Q: What is the target?

A: A BspA family leucine-rich repeat surface protein from Mycoplasma capricolum, possibly just one domain of it. The site is a stretch of loop near its N-terminus.

Q: The target sequence is: MTIVQKNTKKVPKHLPLKINSLDETFKGLKSEKIENLEKWDTKNIKFLTKTFVDTDNFNQSINSWDVSNVIDMTKAFAGAKKFNIKFKFLRYIKG

The starting design, a 64-residue minibinder, is: MSIEEKLEKIEKILSYMEEYTELILEIIELMIEDGEDPESINRYIRSNYEMIEAYIDEIKEVLQ

In silico complex, binder last:
Amino acid sequence: MTIVQKNTKKVPKHLPLKINSLDETFKGLKSEKIENLEKWDTKNIKFLTKTFVDTDNFNQSINSWDVSNVIDMTKAFAGAKKFNIKFKFLRYIKG
Amino acid sequence: MSIEEKLEKIEKILSYMEEYTELILEIIELMIEDGEDPESINRYIRSNYEMIEAYIDEIKEVLQ
């Protein structure tokens, strides 16, 4: 899944199970929060590479996301200017 | 799975697809208000095919 318009404020409640990568999905996002994003079932996601790269204002908790099968998330928040929410799994990877 | 259970799952996937198409239209309206050119809007529309195909594939899996 690769395209979100930079001013997106809402996604569908259901992430289709065949989607296994959110690579660059929210790159350059201007929005602070995206409605329904926390509701996504991410258990099949293998790649979060650059998912929120170069975001300007994004600062939403996604601690509901199951990242246990993710292979690569080290660049997920590169250049994320305002992101400072504690994210349990991503904190360990960044640290 | 019973036919009734299959129909219930398919109805739910269709409701998610409807929600998604409504979101696409809302974004297009915002792009028009922001003065985005027609080529940018067309690229946005085309970029949504992967999600639509994924919803359709879920329906096909229920029908198996």

How do they meet?

A: The binder's first helix lies against target Q5 and K10 through H14, and its second mainly against target M1, Q5, H14 and P16 through I19. All structures and binding outcomes here are computed, not measured.

Q: The first candidate changes binder E58, which hydrogen-bonds to target H14 and the L17 backbone and touches P16. Would E58D bind better or worse than the starting design, our incumbent?

A: Far worse, by prediction. No reliable bound arrangement emerges. Aspartate is one carbon shorter and may not reach those partners in this design.

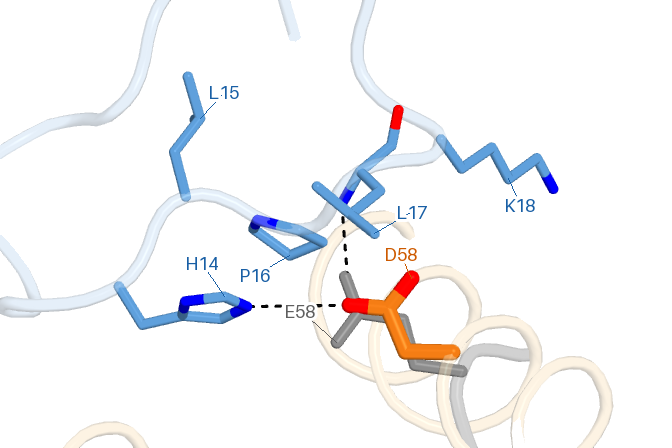
E58D near target H14, P16 and L17, with the old side chain gray, the new one orange and target residues blue. Dashes in these pictures mark polar contacts in a single prediction; the description keeps to bonds found in a majority of the models.

Q: L30, in the first helix, has no steady contact with the target. Is L30E an upgrade?

A: More of a predicted sidegrade, so the incumbent stays. The glutamate only grazes target N7, and the position seems peripheral enough to tolerate a charge.

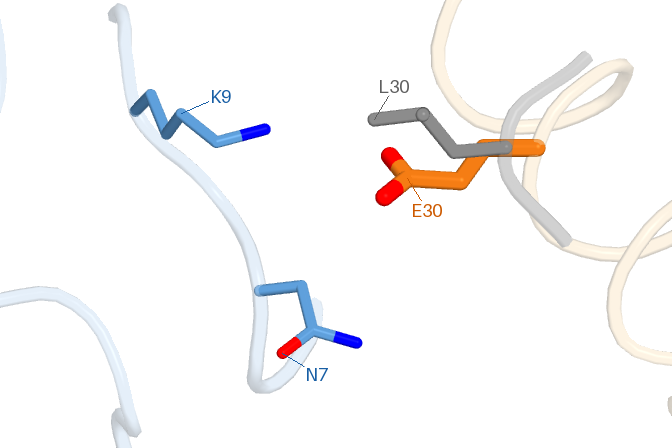
L30E with target N7 and K9.

Q: Y16 touches target H14, L23 rests against target K10, V11 and P12, and D57 forms a salt bridge with target K18. Are Y16F, L23F and D57E together expected to increase affinity?

A: No, a decrease is expected, and the placement becomes uncertain. The lost hydroxyl, the bulkier ring or the longer acid could each be responsible.

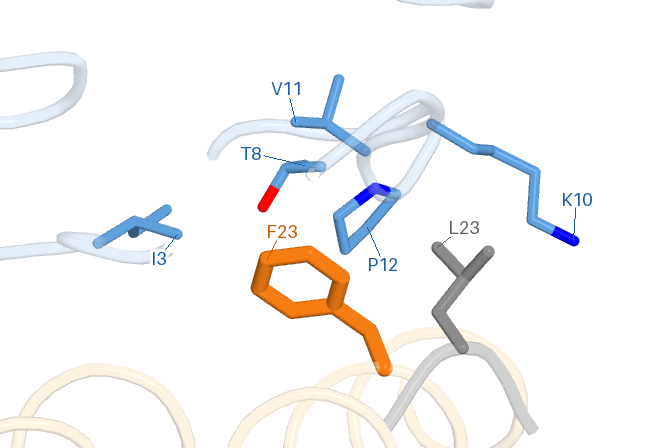
L23F with target I3, K10, V11 and P12.

Q: E19 and E50 hydrogen-bond to the backbone of target K13 and M1 respectively, and E58 to target H14 and L17. With E19L, E50K and E58K, do we lose affinity?

A: Yes, predicted affinity falls sharply, with no dependable docking. Removing these acids and adding lysines probably suits a lysine-rich site poorly.

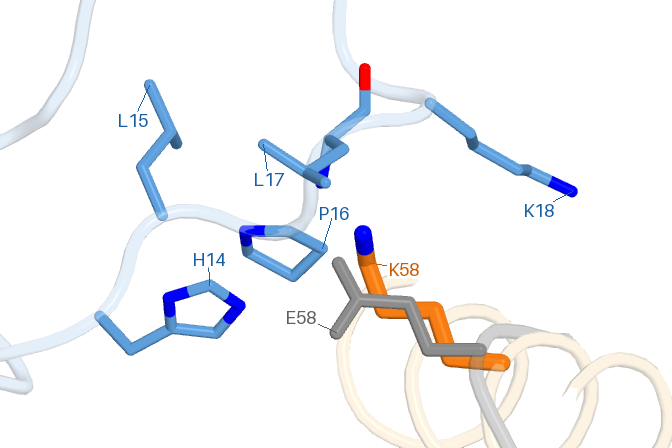
E58K laid onto the earlier design's pose, with target H14 through K18.

Q: Take E19D and E50D, shortening those backbone-bonding acids, with L23R at the contact with target K10 through P12. Claim: this candidate and the incumbent bind about equally. True or false?

A: False; it is predicted to bind far worse and finds no convincing position. Arginine may be unwelcome beside target K10 and nonpolar V11 and P12, though its effect is not isolated.

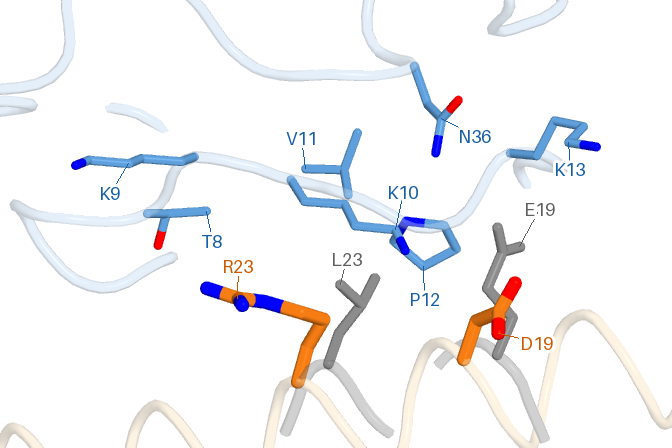
L23R and E19D with target T8 through K13.

Q: Y20 touches target P12, L23 touches K10 through P12, and E58 bonds to H14 and L17. Could Y20W, L23Y and E58D give a tighter hold?

A: Yes, a tighter hold is predicted, and this becomes the incumbent. W20 spreads across target I3, P12 and L15. Y23 still meets V11 and P12 and adds a hydrogen bond to the I3 backbone, while D58 keeps the L17 backbone bond. Elsewhere, binder D34 bonds to target Q5 and binder N48 reaches I3.

The larger rings plausibly bury more nonpolar surface. E58D did badly alone, so its effect appears to depend on its neighbours.

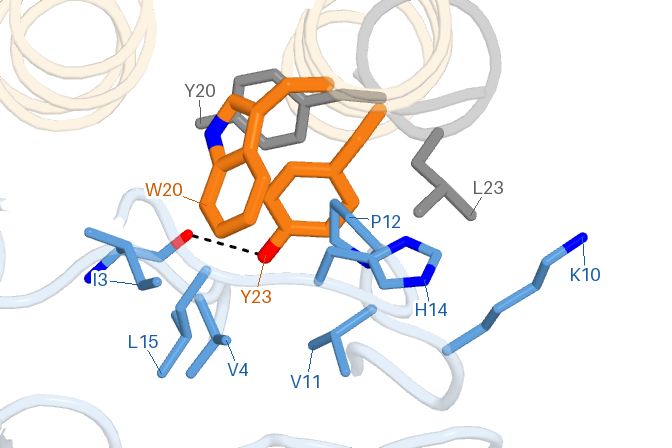
L23Y and Y20W with target I3, V11, P12 and L15.

Q: Y49, in the second helix, makes no consistent target contact. Would Y49L bind better or worse than the incumbent?

A: Far worse, in the prediction, with no trustworthy complex. The contacts do not explain this; the tyrosine might support the binder's own structure.

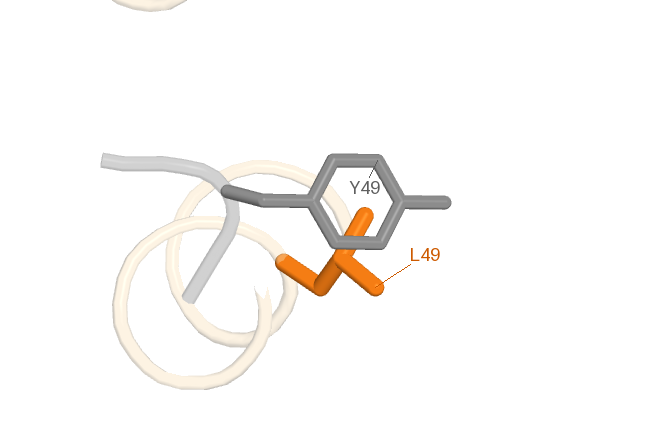
Y49L, with no target residue close enough to be drawn.

Q: E19 touches target P12 and K13 and bonds to the K13 backbone. Is E19D alone an upgrade?

A: No, a predicted sidegrade, and it is not kept. D19 merely brushes P12, so the backbone bond seems dispensable, at least while the negative charge remains.

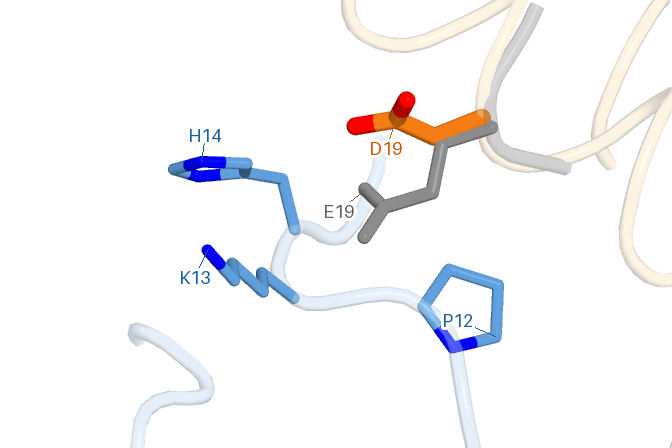
E19D with target P12, K13 and H14.

Q: E36, in a binder loop, just grazes target Q5. Is E36G expected to increase affinity?

A: Yes, an increase is expected, making a new incumbent. Glycine has no steady target contact, but binder S47 now meets target M1, and D58 adds a bond to the target K18 backbone. A more flexible loop may let the helices settle better.

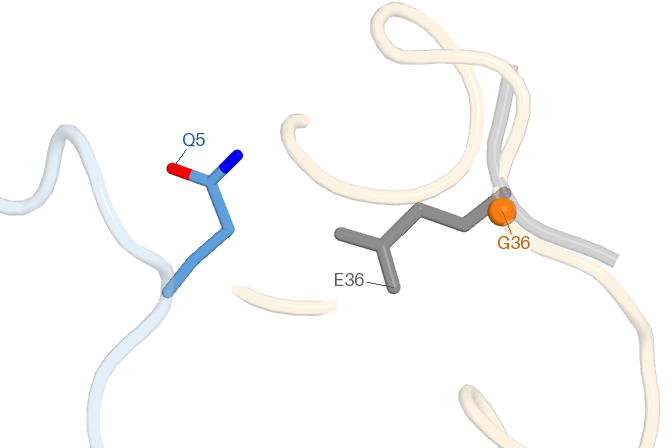
E36G with target Q5.

Q: L30 now touches target Q5, Y44 touches target V4 and bonds to its backbone, and S47 touches target M1. With L30E, Y44F and S47N, do we lose affinity?

A: No, we are predicted to gain it, and all three enter the incumbent. F44 gives up the hydrogen bond but covers target I3 and V4. N47 lies against M1 and T2, bonding to the T2 backbone, while E30 hardly reaches Q5. An extended loop exposes backbone groups that suit an amide. L30E was neutral earlier, which points to the other two changes without separating them.

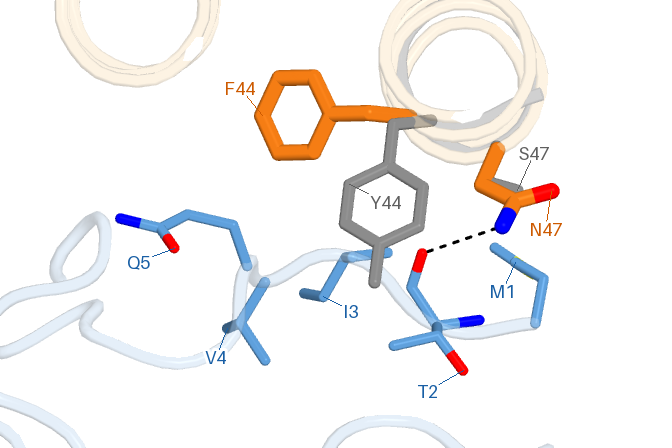
Y44F and S47N with target M1 through Q5.

Q: E19 still touches target P12 and K13 and bonds to the K13 backbone. Claim: E19H and the incumbent bind about equally. True or false?

A: False; the candidate is predicted to bind far worse. H19 only skims P12, and binder D57 loses contact with target K18. Aspartate also gave up the backbone bond yet was tolerated, so negative charge near target K13 may be what counts.

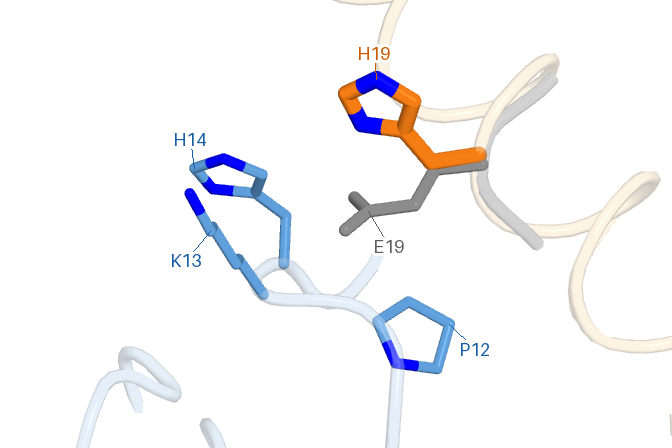
E19H with target P12, K13 and H14.

Q: M51 nestles among target M1, I3, P16 and I19, D58 bonds to the target L17 and K18 backbone, and E61 forms a salt bridge with K18. Could M51L, D58W and E61D give a tighter hold?

A: No, a far looser hold is predicted, without a settled binding mode. Tryptophan cannot accept hydrogen bonds as aspartate does, branched leucine may fit poorly, and the shorter acid may miss K18.

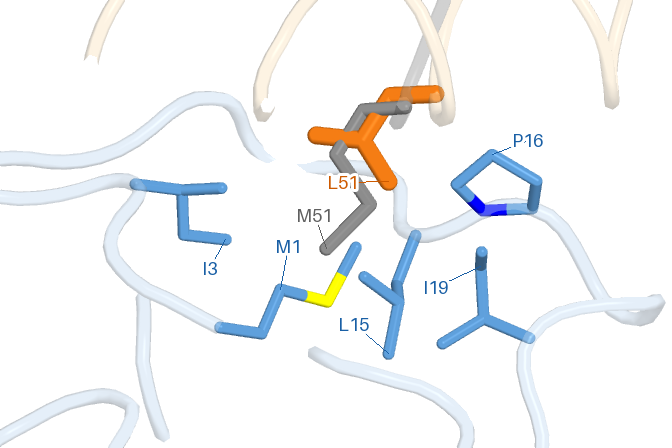
M51L with target M1, I3, P16 and I19.

Q: Y23 and N48 both bond to the target I3 backbone, and E61 pairs with target K18. Would Y23V, N48L and E61Q bind better or worse than the incumbent?

A: Far worse, as modelled. V23 retains only target P12, L48 has no steady partner, and Q61 just brushes L17. Binder W20 gains target W40 among other shifts, but these apparently cannot make up for the lost backbone bonds and salt bridge.

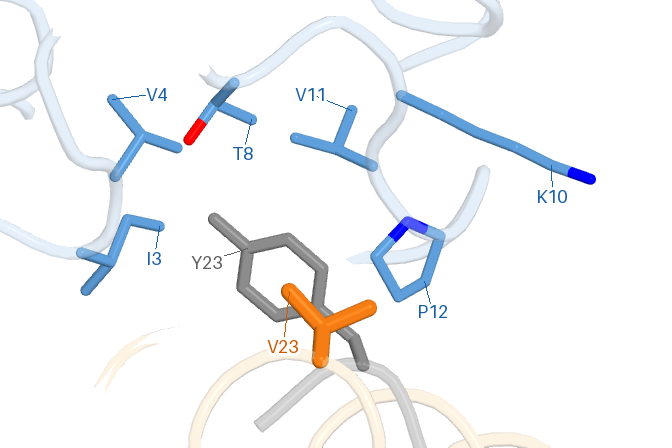
Y23V with target I3, V11 and P12.

Q: Y23 and N47 bond to the backbone of target I3 and T2 respectively, and M51 sits among target M1, I3, P16 and I19. Is Y23S with N47L and M51N an upgrade?

A: No, a large predicted downgrade, with no credible placement. Serine is probably too short, leucine's side chain cannot hydrogen-bond, and asparagine brings polarity into a greasy patch.

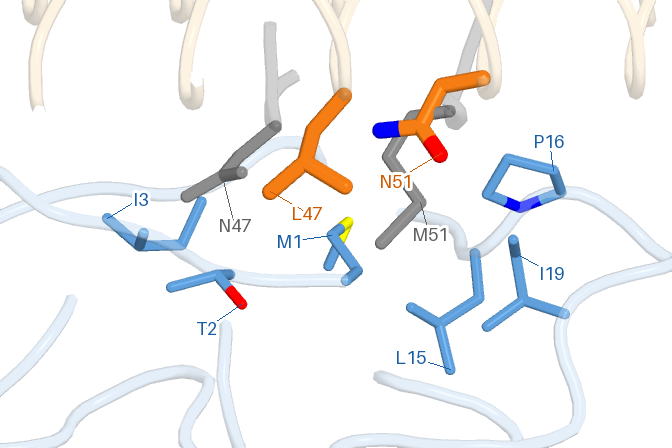
M51N and N47L with target M1, T2, I3, P16 and I19.

Q: Y23 spans target I3, V11 and P12, F44 covers I3 and V4, and Y55 bonds to the target H14 backbone while touching L15 and P16. Are Y23V, F44W and Y55R expected to increase affinity?

A: No, a steep decrease is expected, and the complex is poorly defined. Every candidate that shrinks Y23 has fared badly, though always alongside other changes. Arginine may also clash with the site's positive charge.

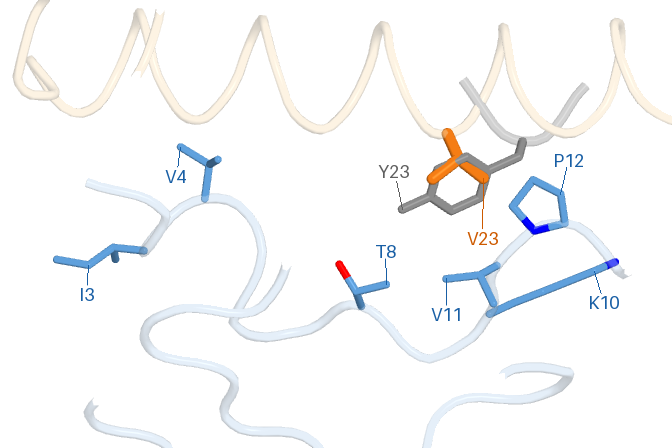
Y23V with target I3, V4, V11 and P12.

Q: W20 covers target I3, P12 and L15, I27 touches Q5, and Y55 lies along H14 through P16. With W20L, I27Y and Y55T, do we lose affinity?

A: Yes, predicted affinity drops heavily, and no clear docking remains. Replacing both large rings likely leaves gaps that a tyrosine at 27 cannot fill.

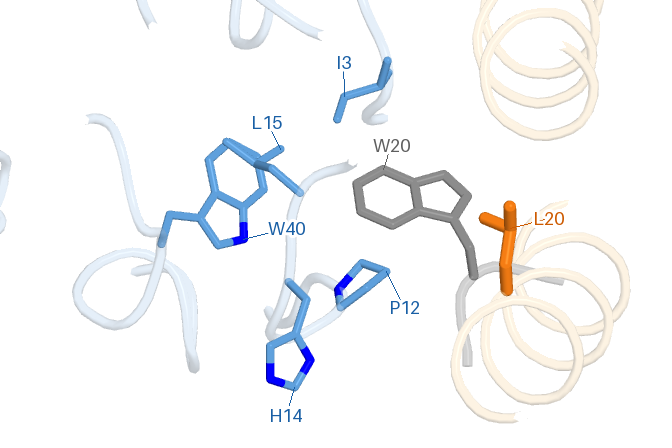
W20L laid onto the earlier design's pose, with target I3, P12, L15 and W40.

Q: D57 rests against target K18. Claim: D57N and the incumbent bind about equally. True or false?

A: False; the candidate is predicted to bind worse. N57 keeps no steady contact. Asparagine is nearly the same size but neutral, which suggests that attraction to the lysine matters.

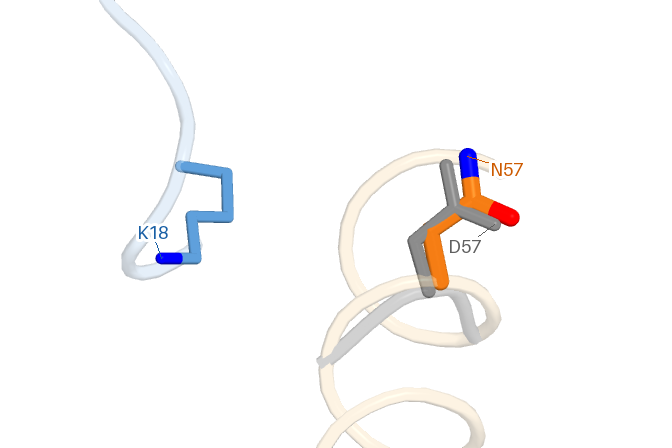
D57N with target K18.

Q: Which design comes out best?

A: The one carrying Y20W, L23Y, L30E, E36G, Y44F, S47N and E58D. It is predicted to bind far better than the start, with a confidently modelled interface. Its sequence is: MSIEEKLEKIEKILSYMEEWTEYILEIIEEMIEDGGDPESINRFIRNNYEMIEAYIDDIKEVLQ

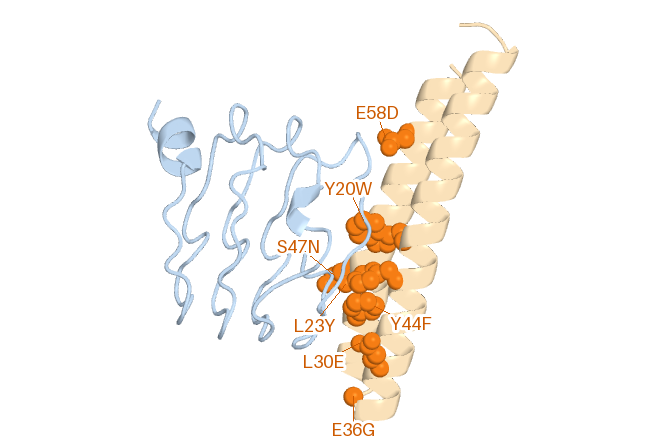
The final complex, with the target pale blue, the binder pale orange and side chains that differ from the start as orange spheres.

Q: What does this target want from a binder?

A: The predictions favor broad cover of its nonpolar loop residues: binder W20, Y23, F44, M51 and Y55 against target I3, V4, P12, L15, P16 and I19. They also favor side chains that hydrogen-bond to exposed target backbone: Y23 and N48 to I3, N47 to T2, Y55 to H14, and D58 to L17 and K18. Much of this evidence comes from grouped changes, so individual contributions are uncertain.

Acids are preferred near the target's lysines, at binder 19 by K13 and at 57 and probably 61 by K18. Glycine suits loop position 36, and Y49 is worth keeping despite its lack of contacts. The predictions argue against shrinking the interface aromatics, removing those acids, adding positive charge at the interface, or shortening E58 without the accompanying changes at 20 and 23.